# A minibinder interface with glucosamine-6-phosphate deaminase

The target is glucosamine-6-phosphate deaminase from *Latilactobacillus sakei* subsp. *sakei*.

Target sequence: MKIIKVKDQVEGGQKGFEIFKEGLANDAKVFGLATGSSPIKFYETVVASDLDFTNCTSVNLDEYVGLSADNSQSYHYFMKENLFNKKPFAKSYLPNGLASDIPAELKRYDQVIADNPVDIQILGIGQNGHIGFNEPGAAFDSNTQEVQLTESTIKANARFFENEADVPTKAISMGIGSILKAKKIVLFAYGESKAEAIKGTVEGPQTTDVPASALQLHDDVTIIVDEAAASLLSK

Starting binder sequence: SDDANLSPAEKRARRERQKKKARGFFHFMLRGMTDDQALAFLRLARDEAIAILRDEGDKLTGDERVYHEEVILVAEELIRRIQQ

Predicted structure:
Amino acid sequence: MKIIKVKDQVEGGQKGFEIFKEGLANDAKVFGLATGSSPIKFYETVVASDLDFTNCTSVNLDEYVGLSADNSQSYHYFMKENLFNKKPFAKSYLPNGLASDIPAELKRYDQVIADNPVDIQILGIGQNGHIGFNEPGAAFDSNTQEVQLTESTIKANARFFENEADVPTKAISMGIGSILKAKKIVLFAYGESKAEAIKGTVEGPQTTDVPASALQLHDDVTIIVDEAAASLLSK
Amino acid sequence: SDDANLSPAEKRARRERQKKKARGFFHFMLRGMTDDQALAFLRLARDEAIAILRDEGDKLTGDERVYHEEVILVAEELIRRIQQ
Repeated sequence: MKIIKVKDQVEGGQKGFEIFKEGLANDAKVFGLATGSSPIKFYETVVASDLDFTNCTSVNLDEYVGLSADNSQSYHYFMKENLFNKKPFAKSYLPNGLASDIPAELKRYDQVIADNPVDIQILGIGQNGHIGFNEPGAAFDSNTQEVQLTESTIKANARFFENEADVPTKAISMGIGSILKAKKIVLFAYGESKAEAIKGTVEGPQTTDVPASALQLHDDVTIIVDEAAASLLSK
Repeated sequence: SDDANLSPAEKRARRERQKKKARGFFHFMLRGMTDDQALAFLRLARDEAIAILRDEGDKLTGDERVYHEEVILVAEELIRRIQQ
């Protein structure tokens, strides 16, 4: 693992942008994308740049079951607002949260990943070490799965919905095994709330109790962290 | 301002669009936070939007001005929901 320590999310976004720019210059075509707070400054930097993805493919980690792409709580909506509306790709793939046959959709998304091997995968990380929706206990060799959301996630999300019945309880996520197939992985983490997860990922044992610790199995991982997120690393 | 050229229906549509954008923003920024962390973030985001409207309001487009107004309102709504 390579650790890049940055002053803040703006510098972290710039470092991620430089990796994407170098990748494009070296014929990278397929980009694995993530949602959440961690990649926002990276996406802002990409949007402000001259990079051109119109001959490239994007593959997202996950999506909620039951939300349309137009719902502001969906990951599809996040990607449109933060990247795709300003920097379109030739093809953009996300799991279909509205699929009527979820098992068939899981197979379809595994085929998308197989047909579009990811050159550069960006990741965020949860405070508990999850990547995508691969929560503690997830198998390191997993493929695309339907995941039951934790009660704490459901309750936290409920504040954004008028009706409790509309709150997603499940998601479709790339498995850790699928994530590990990317040629290069770049993980962003900021703030002290990420410090224990980063310590477990970088310096802890490989354990399903810290899903991101699976990244120790990968040959080309760059971890971009601020001082606070790195605060528990031995350096 | 571009307000003078918009119908009431267009103004309502812009406001709904910007409210939706602000709600999406908070959903993803608050993900994984404790209630105390979320409250601190919401108060900071609200105060920042207030400052932007006060200090830079005449430089904002209509879309940008309405976005910051909705950030304030959505942040206050979410604070109330967390504190209940």

All structures here are predicted, and each binding outcome is calculated from them rather than measured.

## The first helix and its adjoining loop

The first trial, Lys20→Ala + Lys21→Arg in the binder's first helix, is predicted to improve binding. Lys20 hydrogen-bonds to the backbone of target Asp70 and rests against target Ser72 and Tyr77, which alanine only grazes. Arg21, however, gains a salt bridge to target Glu81 and a backbone hydrogen bond to target Tyr77, perhaps outweighing that loss. Both replacements are carried forward.

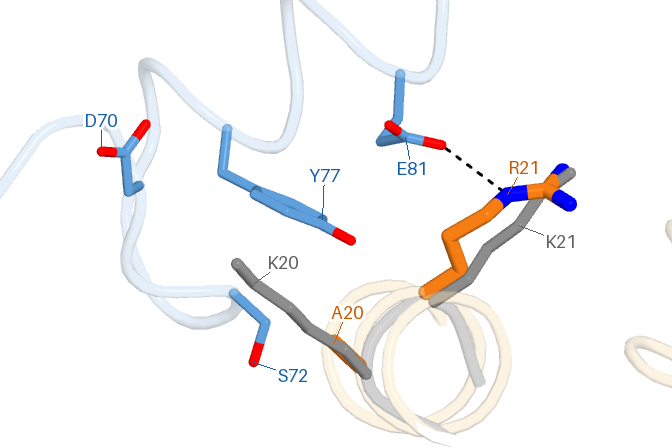
Binder Lys20→Ala + Lys21→Arg, with old side chains gray, new ones orange, and target Asp70, Ser72, Tyr77 and Glu81 blue. Each close-up shows one of several predicted models, with close polar atoms joined by dashes; the description keeps to bonds found in a majority of the models.

His27→Ile + Gly32→Gln is strongly disfavored by the calculation relative to the best design so far. Binder His27 hydrogen-bonds to target Tyr64 and Gln73, while Gly32, in the following loop, bonds through its backbone to target Gln127. The variant cannot be placed reliably, so lost ring contacts and a less flexible loop are only possible explanations.

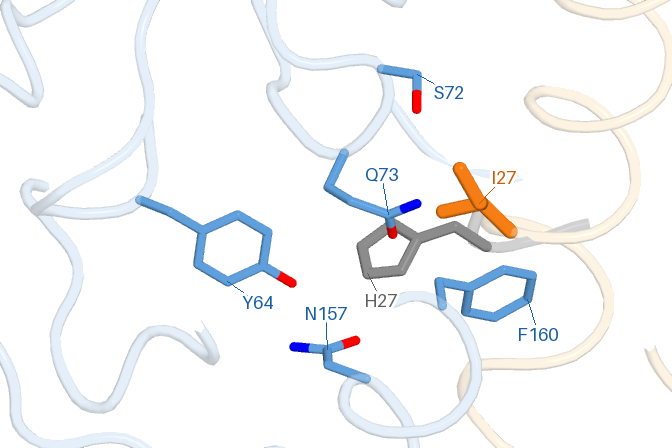
Binder His27→Ile among target Tyr64, Gln73, Asn157 and Phe160.

With Arg23→Glu + His27→Phe, the modelled interface deteriorates. Arg23 lies against target Phe160 and hydrogen-bonds to its backbone, whereas glutamate scarcely reaches it. Phenylalanine preserves the packing of His27 but cannot form its hydrogen bonds. Either loss may contribute.

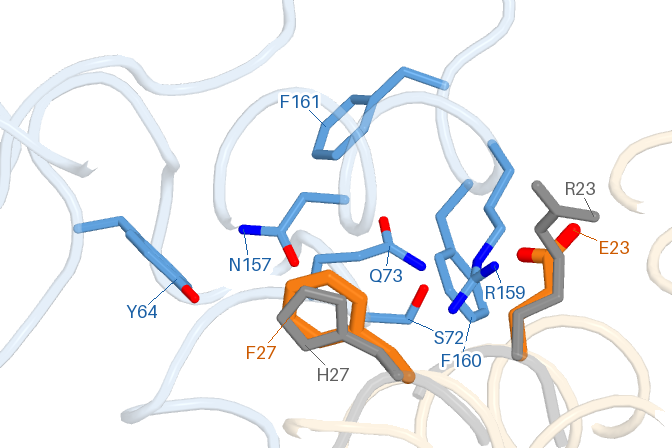
Binder Arg23→Glu + His27→Phe beside target Tyr64, Gln73 and Phe160.

Arg21→Lys + Met at the loop position 31, written Arg21→Lys + Arg31→Met, is expected to give a stronger binder. Lys21 keeps the backbone bond to target Tyr77 but loses the salt bridge to target Glu81. Met31 exchanges arginine's hydrogen bond to target Tyr75 for packing, and a flexible nonpolar chain plausibly suits that aromatic ring. The pair joins the best design so far.

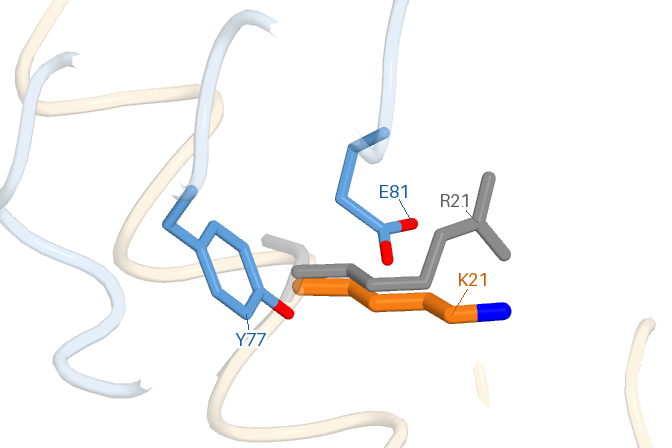
Binder Arg21→Lys opposite target Tyr77 and Glu81.

His27→Trp + Gln37→Leu is predicted to impair binding severely. Tryptophan extends the packing to target Phe161 and bonds to the backbone of target Gln73, but loses the hydrogen bond to target Tyr64. Binder Lys21 also loses its bond to target Tyr77. Since Gln37, in the second helix, has little contact to give up, the bulky indole is the likelier cause.

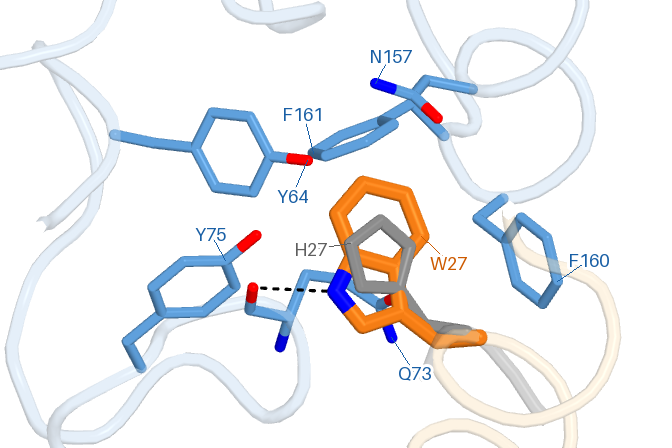
Binder His27→Trp with target Tyr64, Gln73, Phe160 and Phe161.

Lys21→Val + Asp35→Gln leaves predicted binding about the same and is not retained. Valine packs against target Glu81 and keeps the bond to target Tyr77, which needs only the binder's backbone. In the second helix, Gln35 gives up aspartate's salt bridge to target Arg159, suggesting that this charge pair is dispensable here.

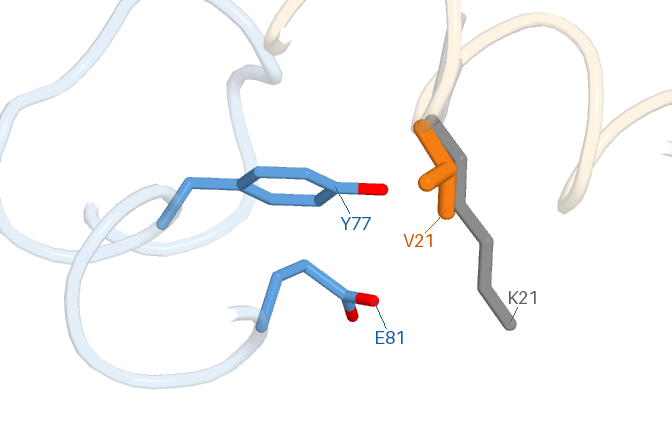
Binder Lys21→Val near target Tyr77 and Glu81.

## Around target Arg159, Phe160 and Ser72

The calculation disfavors Arg23→Phe + Ala38→Gln. Phe23 only brushes target Phe160 and cannot reproduce arginine's bond to its backbone, and binder Phe26 loses its packing there too. Gln38 reaches from the second helix to hydrogen-bond with target Arg159, which alanine hardly meets, but this apparently does not compensate.

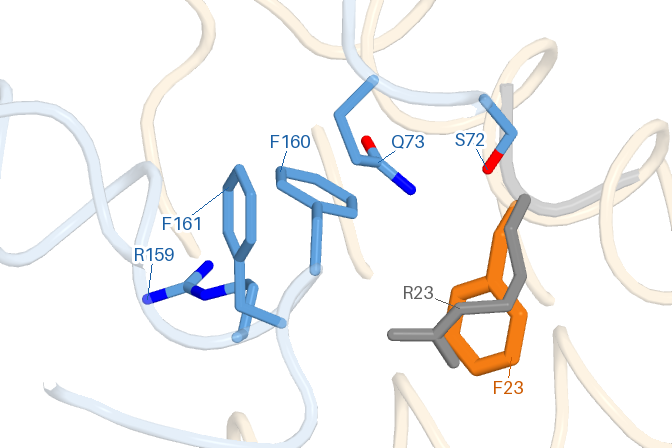
Binder Arg23→Phe with target Ser72, Gln73 and Phe160.

Ala38→Tyr + Ile82→Phe is expected to yield a much weaker binder. Tyr38 gains packing against target Arg159, while Phe82, in the third helix, loses the packing that isoleucine has there. Binder Arg23 and Phe26 no longer pack against target Phe160, and binder His27 loses its bond to target Tyr64. The two added rings may disturb how the helices sit.

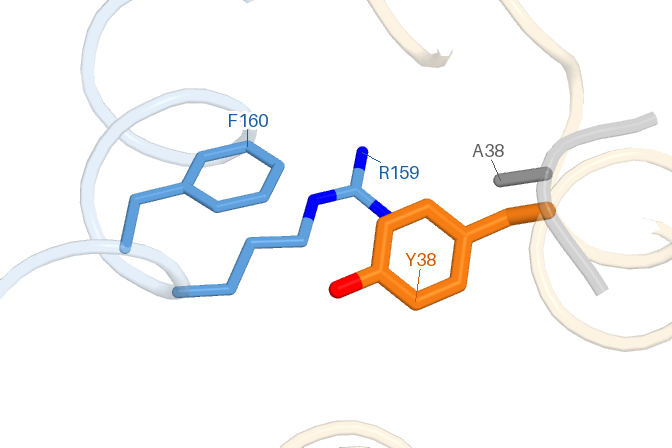
Binder Ala38→Tyr beside target Arg159 and Phe160.

After Gly24→Ser + Leu30→Tyr, both in the first helix, the modelled interface is neither better nor worse. Where the original residues make only glancing contact, Ser24 bonds to the backbone of target Ser72 and packs against target Tyr77, and Tyr30 bonds to the backbone of target Ala156 and meets target Phe160. Binder His27 loses its bond to target Gln73, possibly offsetting these gains. The pair is set aside.

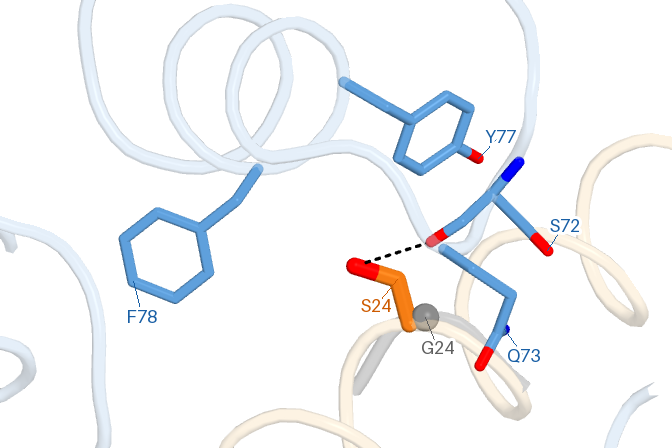
Binder Gly24→Ser near target Ser72, Gln73 and Tyr77.

Arg23→Met + Met29→Gly is predicted to impair binding. Met23 still lies against target Phe160 but lacks the hydrogen bond, and Gly29 has no side chain to pack against target Ser37. Glycine may also destabilize the first helix, although the trial does not separate these effects.

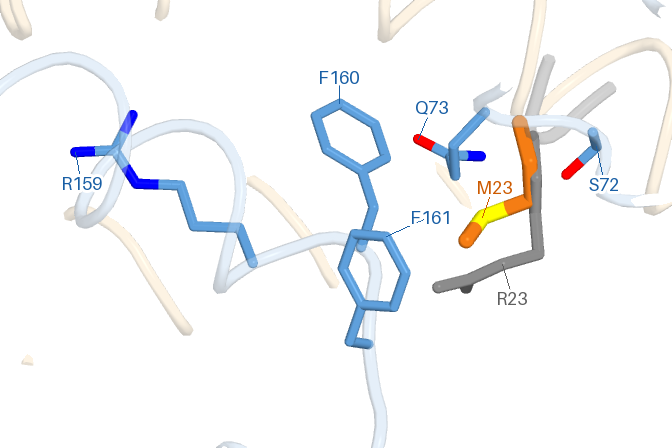
Binder Arg23→Met with target Ser72, Gln73 and Phe160.

## The pocket at target Tyr75 and Phe78

The modelled interface deteriorates with His27→Phe + Phe28→Trp. Binder Phe28 projects from the first helix into a pocket formed by target Thr35, Gly36, Gln73, Ser74, Tyr75 and Phe78. Tryptophan loses the Thr35 and Gly36 side, suggesting a poorer fit for the larger ring, while Phe27 again lacks histidine's hydrogen bonds.

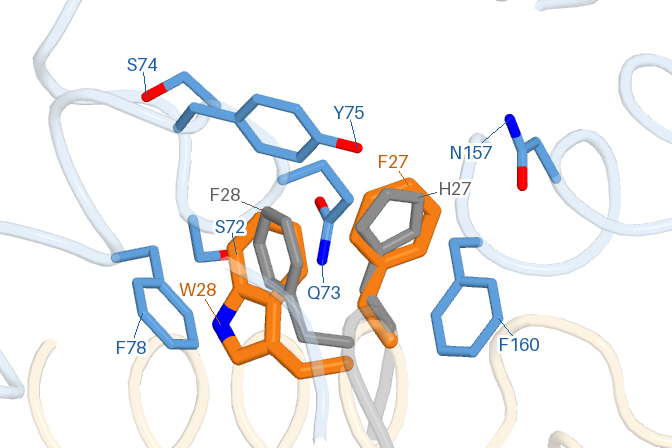
Binder His27→Phe + Phe28→Trp among target Gln73, Tyr75, Phe78 and Phe160.

Phe28→Tyr + Ile82→Gln is heavily disfavored by the calculation. Tyr28 keeps target Gly36 and Phe78 and gains target Ile40, but leaves the rest of the pocket, perhaps to accommodate its hydroxyl. Target Arg159 meanwhile loses both the packing from binder position 82 and the salt bridge from binder Asp35, so either site could be responsible.

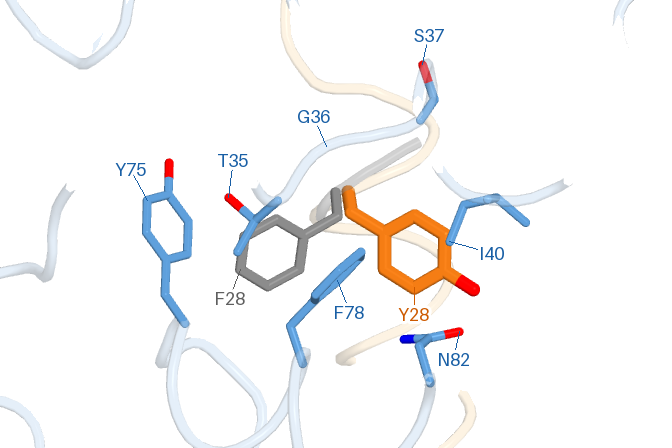
Binder Phe28→Tyr with target Gly36, Ile40, Tyr75 and Phe78.

A far weaker binder is expected from Phe28→Ile + Met29→Asn. The prediction gives no dependable arrangement from which to read new contacts. Isoleucine probably fills the pocket less well than a flat ring, and asparagine is shorter and more polar than the methionine that meets target Ser37.

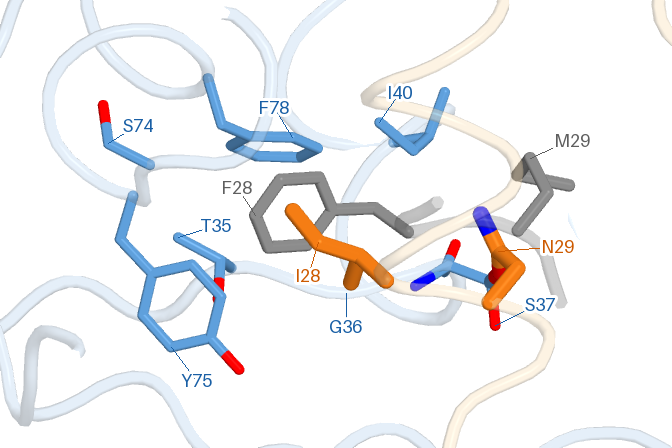
Binder Phe28→Ile + Met29→Asn near target Thr35, Ser37, Tyr75 and Phe78.

## Along the first and third helices

With Arg23→Gln + Gly32→Thr, the modelled interface deteriorates sharply. Gln23 bonds to target Ser72 instead of target Phe160, and Thr32 loses glycine's backbone bond to target Gln127. Binder His27 also parts from target Tyr64. A branched side chain may distort the loop, consistent with the earlier trial that removes Gly32.

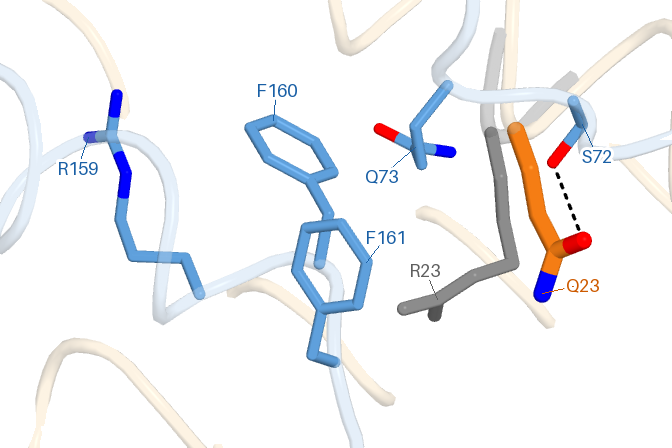
Binder Arg23→Gln beside target Ser72, Gln73 and Phe160.

Ala20→Val + Phe28→Pro is predicted to impair binding greatly, and no trustworthy complex emerges. Ala20 has only marginal contact, so proline is the more plausible cause: it removes the ring from the pocket and lacks the backbone amide hydrogen that sustains a helix.

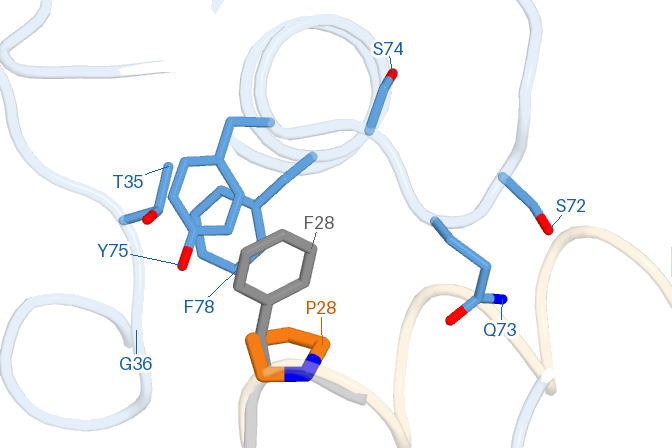
Binder Phe28→Pro with target Thr35, Gly36, Tyr75 and Phe78.

Gly24→Ser + Arg81→Lys is favored by the calculation. Serine again bonds to the backbone of target Ser72 and packs against target Ser72 and Tyr77, this time with the bonds of binder His27 intact, which may explain the different outcome. In the third helix, Lys81 keeps arginine's packing and hydrogen bond at target Arg159, but drops its bond to target Phe161 and its salt bridge to target Glu162. Both replacements are carried forward, though neither can be credited alone.

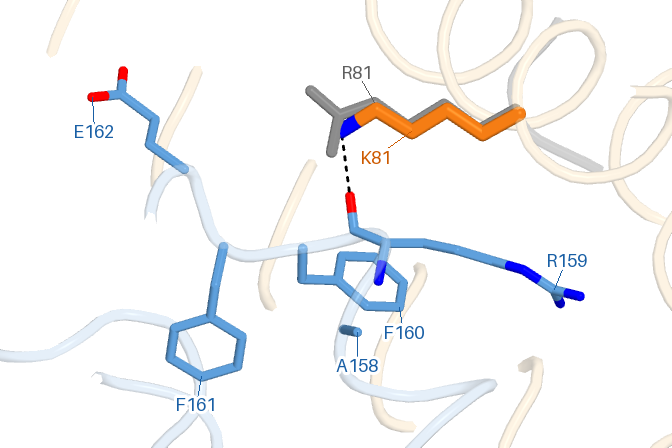
Binder Arg81→Lys alongside target Arg159, Phe161 and Glu162.

Against this new best design so far, Arg23→Gln + His27→Phe makes little predicted difference. Gln23 trades target Phe160 for a bond to target Ser72, and Phe27 retains histidine's packing without its hydrogen bonds. Those bonds therefore seem not to be essential here, although the contacts do not show why. Neither replacement is kept.

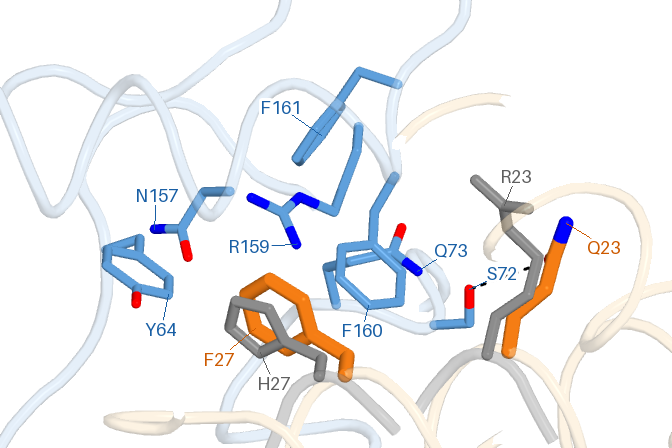
Binder Arg23→Gln + His27→Phe among target Tyr64, Ser72, Gln73 and Phe160.

Ala20→Lys + His27→Phe is expected to produce a weaker binder. Lys20 regains its bond to the backbone of target Asp70 and its packing against target Ser72 and Tyr77, while Phe27 behaves as before. Because Phe27 is tolerated in the preceding trial, Lys20 may carry a cost that its contacts do not reveal, in keeping with the first trial.

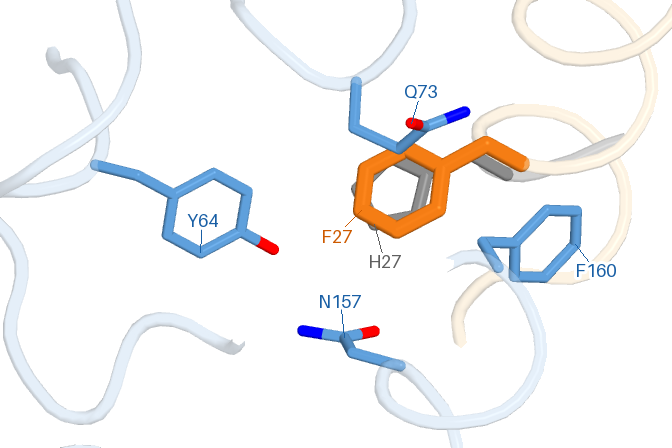
Binder His27→Phe with target Tyr64, Gln73, Asn157 and Phe160.

The calculation is essentially indifferent to Arg23→Glu + Leu73→Ala, and the pair is not adopted. Glu23 hydrogen-bonds to target Ser72 in place of arginine's contacts with target Phe160, which may be a fair exchange. Binder position 73, in the third helix, makes no lasting contact with either side chain.

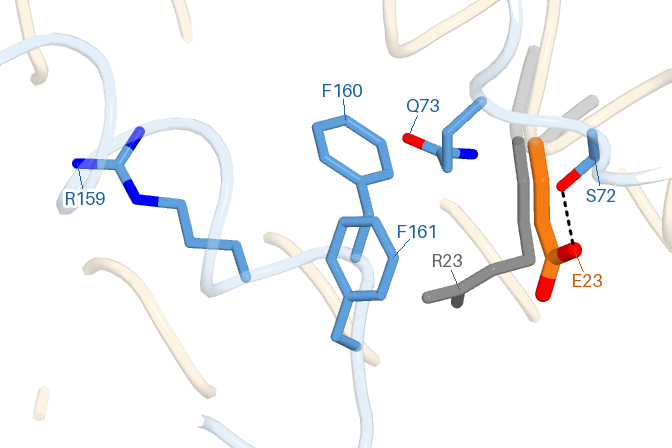
Binder Arg23→Glu near target Ser72, Gln73 and Phe160.

## The interface as a whole

The best design overall differs from the start by Lys20→Ala + Gly24→Ser + Arg31→Met + Arg81→Lys. Its interface is confidently modelled, and it is predicted to bind far better than the starting design.

Final binder sequence: SDDANLSPAEKRARRERQKAKARSFFHFMLMGMTDDQALAFLRLARDEAIAILRDEGDKLTGDERVYHEEVILVAEELIRKIQQ

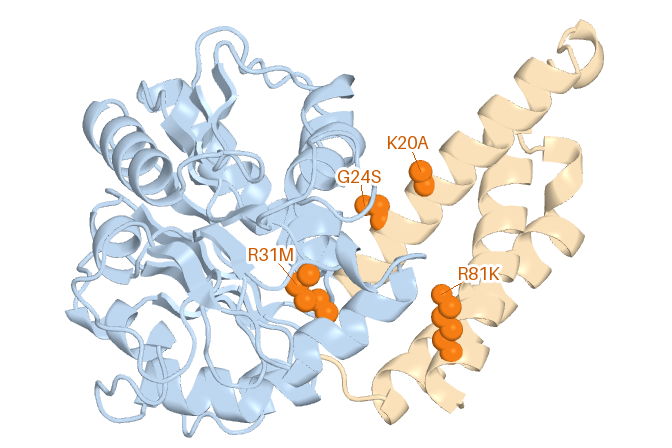
The whole final complex, with the target pale blue, the binder pale orange and side chains that differ from the start as orange spheres.

The predictions favor an interface carried by the binder's first helix and adjoining loop. They prefer phenylalanine at 28 for the pocket around target Tyr75 and Phe78, and glycine at 32 beside target Gln127. Position 27 suits a modest ring between target Tyr64 and Phe160, most dependably histidine, which both packs and hydrogen-bonds. The favored combinations also place alanine at 20, serine at 24 against target Ser72, and methionine at 29 and 31. From the third helix, Leu78, Lys81 and Ile82 supply aliphatic packing against target Arg159.

Binder position 21 appears permissive, as does 23 when a polar side chain can bond to target Ser72, and salt bridges seem less important than fit. Although every trial pairs two replacements, the predictions consistently argue against replacing Phe28, adding a side chain at 32, putting isoleucine or tryptophan at 27, or crowding target Arg159 with aromatic rings from positions 38 and 82.